# Design review: a minibinder for a YkgJ family cysteine cluster protein

Target, a bacterial YkgJ family cysteine cluster protein: MENVLDNYRQLLARVDGLCAGIQDALAEQITCSEGCSDCCTSITVFPVEAAALKQALADQTEEQQTAIRDHVTEHAGGERCPLLRDRRCLLYRARPIICRTHGLPILFTEGDAQRLDCCPLNLASRESLSGSSIIDLDRLNSVLVAVNSLYLRQIEAPPDFPQRLTIAQALLSGT

Starting binder, 65 residues: NPLLLKAMPAFENDKHKFLLLEKDDGTYVVAVSVFDEKKNKIRYDAITFDTKEEAIEYIEKEKKQ

Co-folded model of the target and the binder:
Amino acid sequence: MENVLDNYRQLLARVDGLCAGIQDALAEQITCSEGCSDCCTSITVFPVEAAALKQALADQTEEQQTAIRDHVTEHAGGERCPLLRDRRCLLYRARPIICRTHGLPILFTEGDAQRLDCCPLNLASRESLSGSSIIDLDRLNSVLVAVNSLYLRQIEAPPDFPQRLTIAQALLSGT
Amino acid sequence: NPLLLKAMPAFENDKHKFLLLEKDDGTYVVAVSVFDEKKNKIRYDAITFDTKEEAIEYIEKEKKQ
């Protein structure tokens, strides 16, 4: 059976491989982990990312699905991500792209300027970046946009399909 | 790998660290550490160059300032 998320899952696997390689090269300092939630703000996601989150929710037990939907409903519209509970993501394995790269060395464009960003602990160890790989976030986002466009074509999305969704819109639609 | 840049140290003194990044399309990026007085922390500003020679020339000019 053709799965409309196949291209997105291949992208995620490639990103996870790249991130793992960078983390191994920086292993002298363990900085980011599942228990760190400082960057878990209220984000919007592409339709393909929303579909992956909804599938991950549907893969939970009925009890877990109810608990997650209740939590998201209670925390929707706030400053923090509504999937955040007790400093952990309730759908961690289905995290969108931005959640996987945060804290690692990234190059990105902000307005007319380019920036290199990394978790302060990683940048405080200046020797750790020599010979290291830096994520080209602008290029990664361009690939994600293309993957999302293919997804929308595959599902025959109507012209007024939302371009981005909140986490609550992704998880609570059709309930 | 088109999603990665390779980082090399280029120059460092007490005030600045310069990193030379190579993209897979043959362009180069120089990242310079700068102290952000308003936020009281280090940030990295980056500039893209078409050739390695232009990136090195920029670094050499900045070393003399």
């Amino acid at each position: 059976m053709e799965n409309v998320l196949d291209n997105y899952r291949q992208l995620l696997a490639r990103v996870d491989g790249l991130c793992a390689g960078i983390q191994d090269a920086l292993a002298e300092q363990i900085t980011c982990s599942e228990g760190c939630s400082d960057c878990c703000t209220s984000i919007t996601v592409f339709p393909v990312e929303a579909a992956a989150l909804k599938q991950a929710l549907a893969d939970q037990t009925e009890e877990q699905q109810t608990a997650i939907r209740d939590h998201v409903t209670e925390h929707a519209g706030g400053e923090r991500c509504p999937l955040l509970r007790d400093r952990r993501c309730l759908l961690y394995r289905a995290r969108p792209i931005i959640c996987r790269t945060h804290g690692l060395p990234i190059l990105f464009t902000e307005g007319d300027a380019q920036r290199l960003d990394c978790c302060p602990l990683n940048l405080a160890s200046r020797e750790s970046l020599s010979g290291s790989s830096i994520i080209d976030l602008d290029r990664l986002n361009s690939v994600l946009v293309a993957v999302n466009s293919l997804y929308l074509r595959q599902i025959e999305a109507p012209p007024d399909f939302p371009q981005r969704l909140t986490i609550a819109q992704a998880l609570l639609s059709g309930t | 790998n088109p999603l990665l840049l390779k980082a090399m140290p280029a120059f460092e003194n007490d005030k600045h660290k310069f990193l030379l990044l190579e993209k897979d399309d043959g362009t180069y990026v120089v990242a310079v550490s700068v102290f952000d007085e308003k936020k009281n922390k280090i940030r990295y500003d980056a500039i893209t160059f078409d050739t390695k020679e232009e990136a090195i020339e920029y670094i050499e000019k900045e070393k003399k300032q």

The binder meets the site through backbone pairing. Its amino terminus and first strand run along target Gly131 to Asp136, beside helices bearing Leu18, Arg139 and Leu140, while its fourth strand pairs with target Gln114 and Leu116. Every structure and outcome here is a computational prediction, and none is a laboratory measurement. Each candidate is built on, and compared with, the working design, meaning the best so far.

## The first and fourth strands

Candidate 1 changes binder Leu5 to Val and Ala46 to Val, and predicted binding moves downward. Val5 keeps its backbone bond to target Ile134 but no longer reaches Leu107. On the fourth strand, Val46 gains packing against target Arg115 but loses its backbone bond to Gln114, and binder Tyr44 loses its own to Leu116. Loosened strand pairing is a plausible cause, though the mutations are not tested separately.

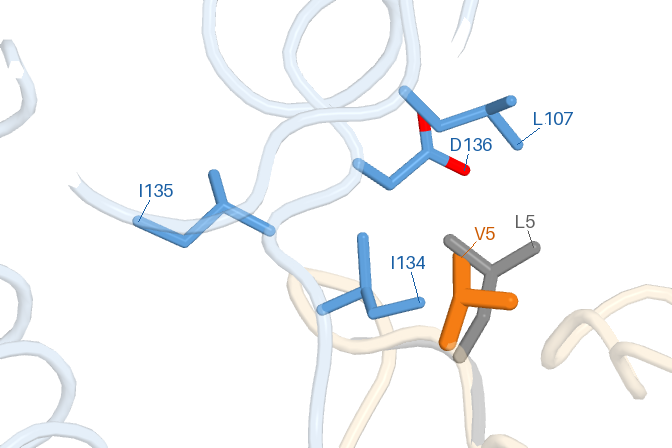
Leu5 to Val beside target Leu107, Ile134, Ile135 and Asp136, with the old side chain gray, the new one orange and target residues blue. Each close-up shows one of several predicted models, with close polar atoms joined by dashes; the text goes by what most predictions agree on, which may be fewer bonds.

With Leu4 to Met and Glu12 to Tyr, candidate 2 falls in predicted affinity. Leu4 rests on target Leu18, Ser133 and Ile135, whereas Met4 only grazes Arg139 in a shifted pose. Binder Leu3 loses its backbone bond to Asp136, and Leu5 picks up target Arg14 and Leu140. Neither residue at position 12 holds a contact, so flexible methionine may be failing to keep the first strand seated.

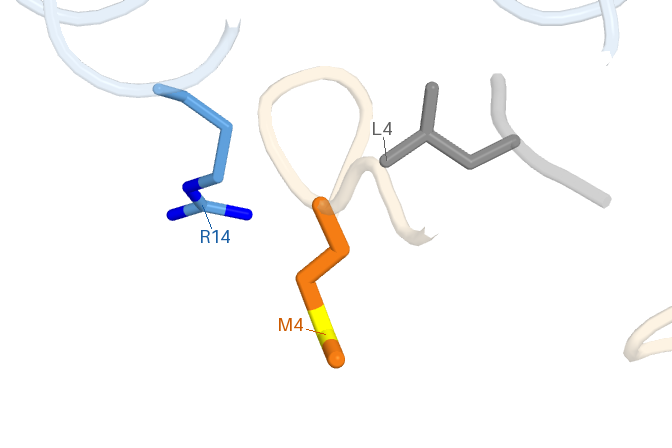
Leu4 to Met near target Arg14, with the old binder overlaid on the new pose.

In candidate 3, Glu12 to Leu and Tyr44 to Leu are predicted to impair binding severely. No reliable pose emerges. In the working design Glu12 has no steady partner, while Tyr44 pairs with target Leu116 and packs against it and Leu123. Losing that broad aromatic surface is the more obvious suspect, but this remains an inference.

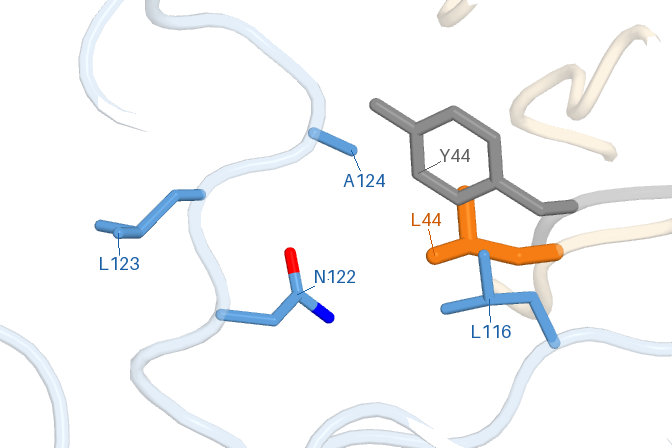
Tyr44 to Leu with target Leu116, Asn122, Leu123 and Ala124.

Think of candidate 4, Leu4 to Lys with Leu5 to Ile, as roughly neutral for predicted binding. Ile5 preserves the leucine's contacts. Lys4 gives up target Ile135 but still lies against Leu18 and Ser133, presumably using the hydrocarbon part of its side chain. Binder Leu3 slips off Leu18 and Lys17 loses its hydrogen bond to the target Arg126 backbone, at no evident cost. The starting binder remains the working design.

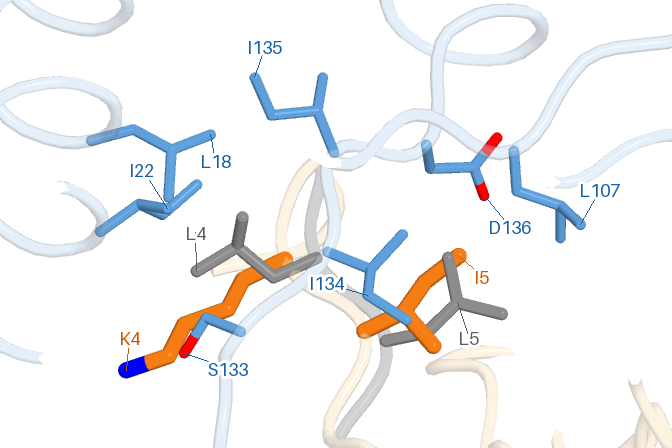
Leu4 to Lys and Leu5 to Ile among target Leu18, Leu107, Ser133, Ile134 and Ile135.

## The amino terminus and neighbouring strands

For candidate 5, Leu3 to Asn and Lys17 to Asn, the predicted direction is steeply downward. The complex has no dependable pose. Leu3 normally packs against target Leu18, Arg139 and Leu140, and Lys17, on the second strand, reaches the Arg126 backbone. Asparagine is more polar than the former and shorter than the latter, but this pair cannot show which change matters.

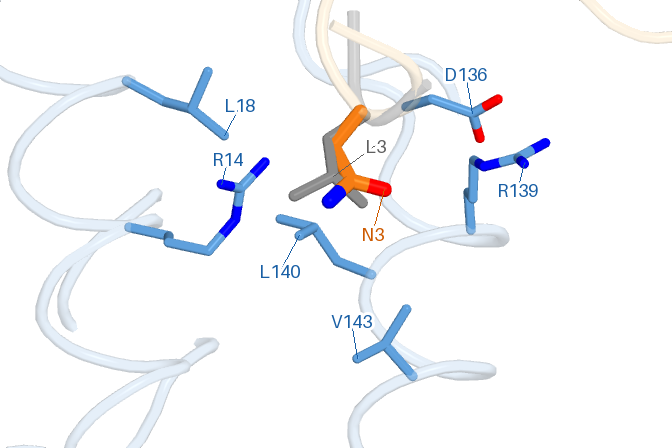
Leu3 to Asn with target Arg14, Leu18, Asp136, Arg139, Leu140 and Val143.

With Lys23 to Tyr and Arg43 to Gln, the computed affinity of candidate 6 falls sharply. Again the binder cannot be placed with confidence. Lys23 only brushes target Leu107, Gln114 and Asp136, and Arg43 sits near the like charge of target Arg115, so removing it might seem helpful. These contacts do not explain the loss.

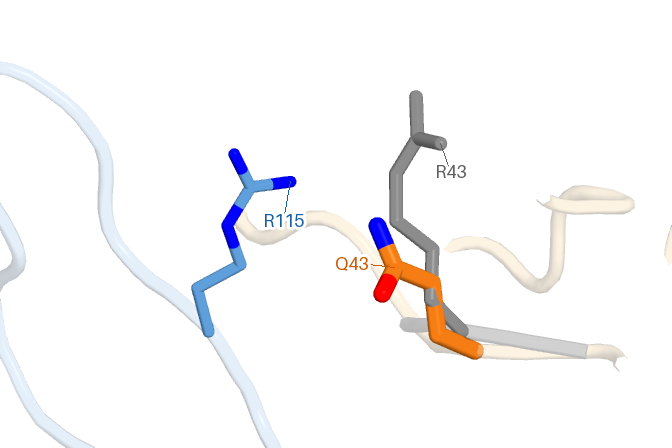
Arg43 to Gln beside target Arg115, with the variant overlaid on the earlier pose.

Introduced together in candidate 7, Leu5 to Val and Ala7 to Leu have little effect on predicted binding. Val5 again loses target Leu107, while Leu7 adds packing on Leu129 and keeps the backbone bonds to Gly131 and Ser132. The larger residue may compensate for the smaller one. Alternatively, valine is tolerable here and Val46 is the greater problem in candidate 1.

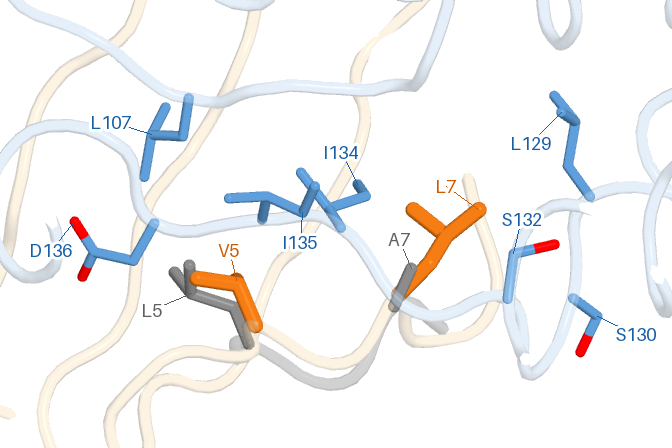
Leu5 to Val and Ala7 to Leu with target Leu107, Leu129, Ser130, Ser132 and Ile134.

Candidate 8, Asn1 to Asp with Tyr28 to Phe, amounts to a neutral change in modelled binding. Asn1 lightly touches target Arg14 and Leu18, and Asp1 forms a salt bridge with Arg14. Third-strand position 28 has no steady contact either way. A salt bridge at a chain end may be too exposed to water to add much, and the working design is unchanged.

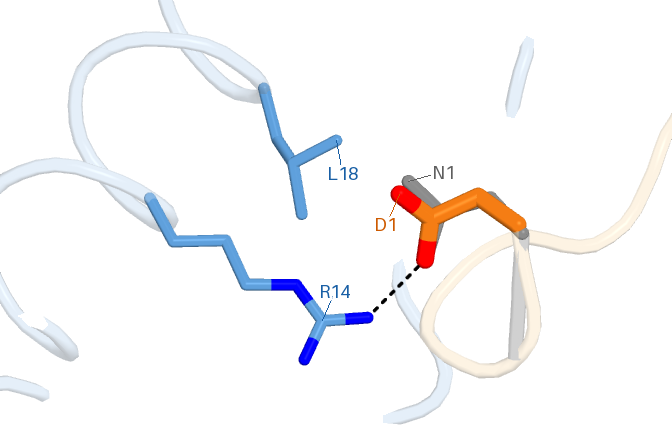
Asn1 to Asp beside target Arg14 and Leu18.

## The loops and the edges of the site

Candidate 9 changes Asp24 to Tyr and Asn40 to Pro, and predicted binding moves upward. Neither new loop residue does much directly: Tyr24 loses a faint contact with target Arg139, and Pro40 just grazes Pro120. However, binder Lys41 now packs on Pro120, Ile42 forms a backbone bond with Cys118, and Tyr44 trades Leu123 for Leu129. Proline may shape the loop so that strand pairing extends further. Both mutations enter the working design.

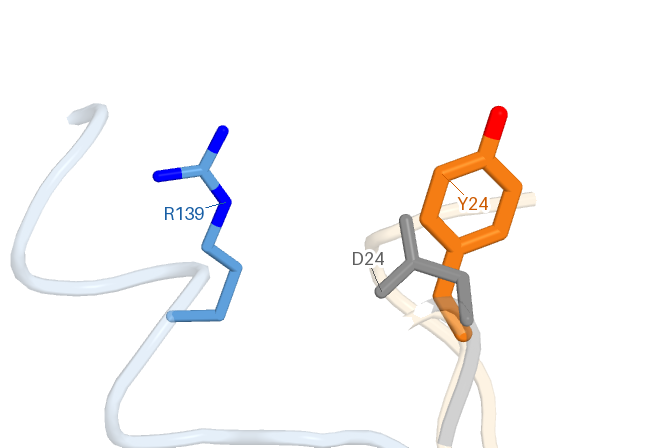
Asp24 to Tyr near target Arg139.

With Leu3 to Asn and Leu4 to Ile, predicted affinity in candidate 10 stays about where it is. Asn3 loses target Arg14 and Leu18 but retains Arg139, Leu140 and the backbone bond to Asp136. Ile4 reproduces the leucine's packing. Asn3 is thus tolerated in this setting, which shifts suspicion in candidate 5 toward Lys17, although the backgrounds differ.

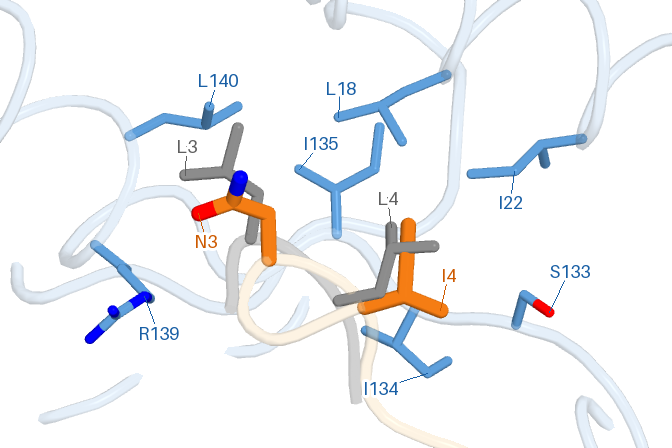
Leu3 to Asn and Leu4 to Ile with target Leu18, Ser133, Ile135, Arg139 and Leu140.

In candidate 11, Glu12 to Tyr and Pro40 to Thr impair predicted binding. Tyr12 merely skims target Glu127, and Thr40 has no steady contact. Binder Lys41 leaves Pro120, Ile42 loses its bond to Cys118, and Arg43 loses a salt bridge that it makes with target Asp117 in the working design. This reversal supports proline as the loop's organizer, though Tyr12, also present in candidate 2, may contribute.

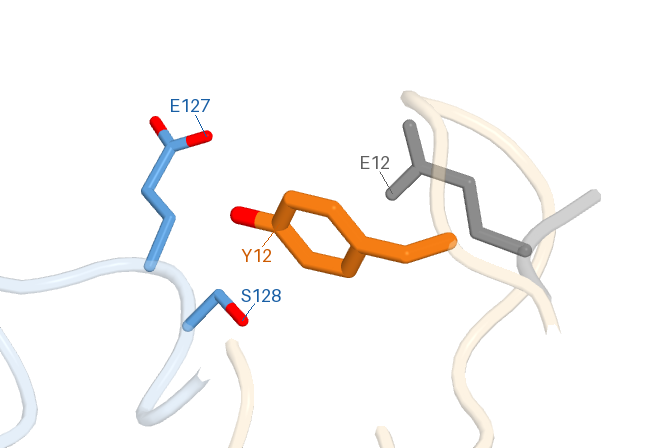
Glu12 to Tyr near target Glu127 and Ser128, with the old binder overlaid on the new pose.

Think of candidate 12, Pro9 to Gln with Lys39 to Tyr, as a predicted upgrade to binding. Position 9 brushes target Ser130 before and after, and loop position 39 has no steady partner in either form. Binder Ala7 gains packing on Ser130, perhaps because removing proline relaxes the first strand, but the contacts explain little. Both mutations are carried forward.

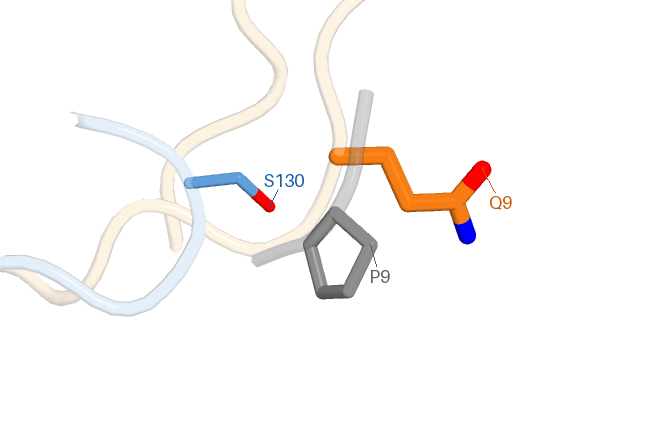
Pro9 to Gln beside target Ser130.

## Side chains along the paired backbones

For candidate 13, Leu5 to Ser and Lys17 to Asp, predicted binding heads far downward. No credible pose remains. Small, polar serine is a poor substitute for leucine against target Leu107 and Ile134. Lys17 has no steady target contact in the current working design, but reversing its charge could disturb the binder itself, so either mutation may be responsible.

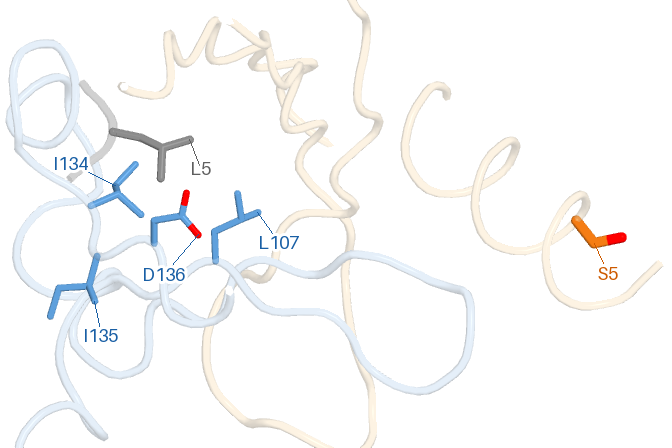
Leu5 to Ser with target Leu107, Ile134, Ile135 and Asp136, the variant overlaid on the earlier pose.

With Lys17 to His and Ala46 to Tyr, candidate 14 drops far in computed affinity. His17 makes only glancing contact with target Arg126. Tyr46 keeps the backbone bond to Gln114 and adds packing on Leu107 and Arg115, yet binder Thr48 loses its hydrogen bond to Gln114. The ring may crowd the strand, although every replacement of Lys17 also accompanies a large predicted loss.

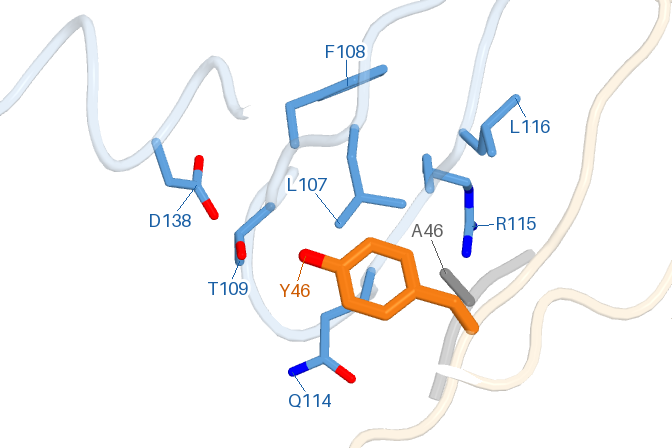
Ala46 to Tyr among target Leu107, Phe108, Thr109, Gln114 and Arg115.

Introduced in candidate 15, Glu12 to Arg and Lys41 to Arg improve predicted binding. Position 12 still has no steady contact. Where Lys41 only skims target Cys119 and Asn122, Arg41 hydrogen bonds to the His102 backbone, packs on His102, Asp117 and Cys118, and takes over the Asp117 salt bridge from binder Arg43. Binder Tyr39 also bonds to Asp117, and Ile42 packs on Pro120. Arginine's broad, charged tip, able to serve several acceptors at once, probably explains the gain. Both mutations join the working design.

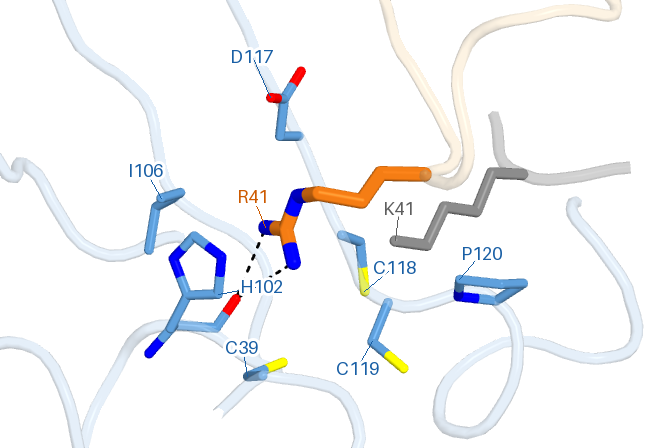
Lys41 to Arg with target His102, Asp117, Cys118, Cys119 and Pro120.

Candidate 16, Ala7 to Gly with Phe35 to Tyr, counts as a downgrade in predicted binding. Ala7 packs on target Ser130 and pairs with Gly131 and Ser132, whereas Gly7 scarcely meets Gly131. Nearby packing rearranges, and binder Tyr39 loses its bond to Asp117. Loop position 35 has no steady contact either way, so glycine's flexibility probably frays the first strand.

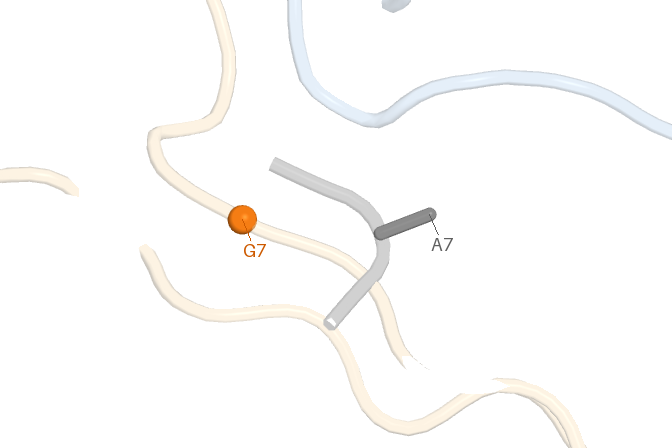
Ala7 to Gly, with the old binder overlaid on the new pose and no target residue close enough to draw.

## The whole interface

Candidate 15 is the best design overall, with a confidently modelled interface and far better predicted binding than the start. It carries Gln9, Arg12, Tyr24, Tyr39, Pro40 and Arg41.

Final binder: NPLLLKAMQAFRNDKHKFLLLEKYDGTYVVAVSVFDEKYPRIRYDAITFDTKEEAIEYIEKEKKQ

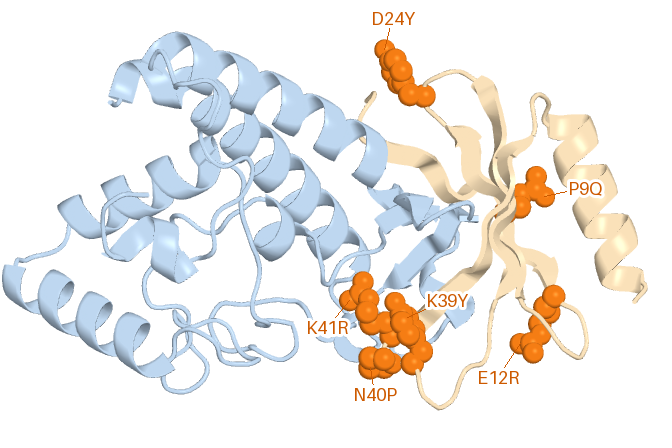
The final complex, with the target pale blue, the binder pale orange and side chains that differ from the start as orange spheres.

The predictions favor intact backbone pairing on both sides of the site: binder positions 3, 5 and 7 along target Gly131 to Asp136, and positions 42, 44 and 46 along Gln114 to Cys118. On the first strand, they favor Leu or Ile at 4 and 5, against target Leu18, Ile135, Leu107 and Ile134, and Ala at 7, with Leu also tolerated. Position 3 is more forgiving. On the other side, they favor Pro40 to shape the loop, Arg41 and Tyr39 to engage target Asp117, an aromatic Tyr44 on Leu116, and a small Ala46 with Thr48 bonding to Gln114.

They argue against Met at 4, a small polar residue at 5, Gly at 7, bulk at 46, and casual replacement of Lys17, Lys23 or Arg43. Because all mutations come in pairs, each single-position preference is an inference, and an added contact alone does not guarantee better predicted binding.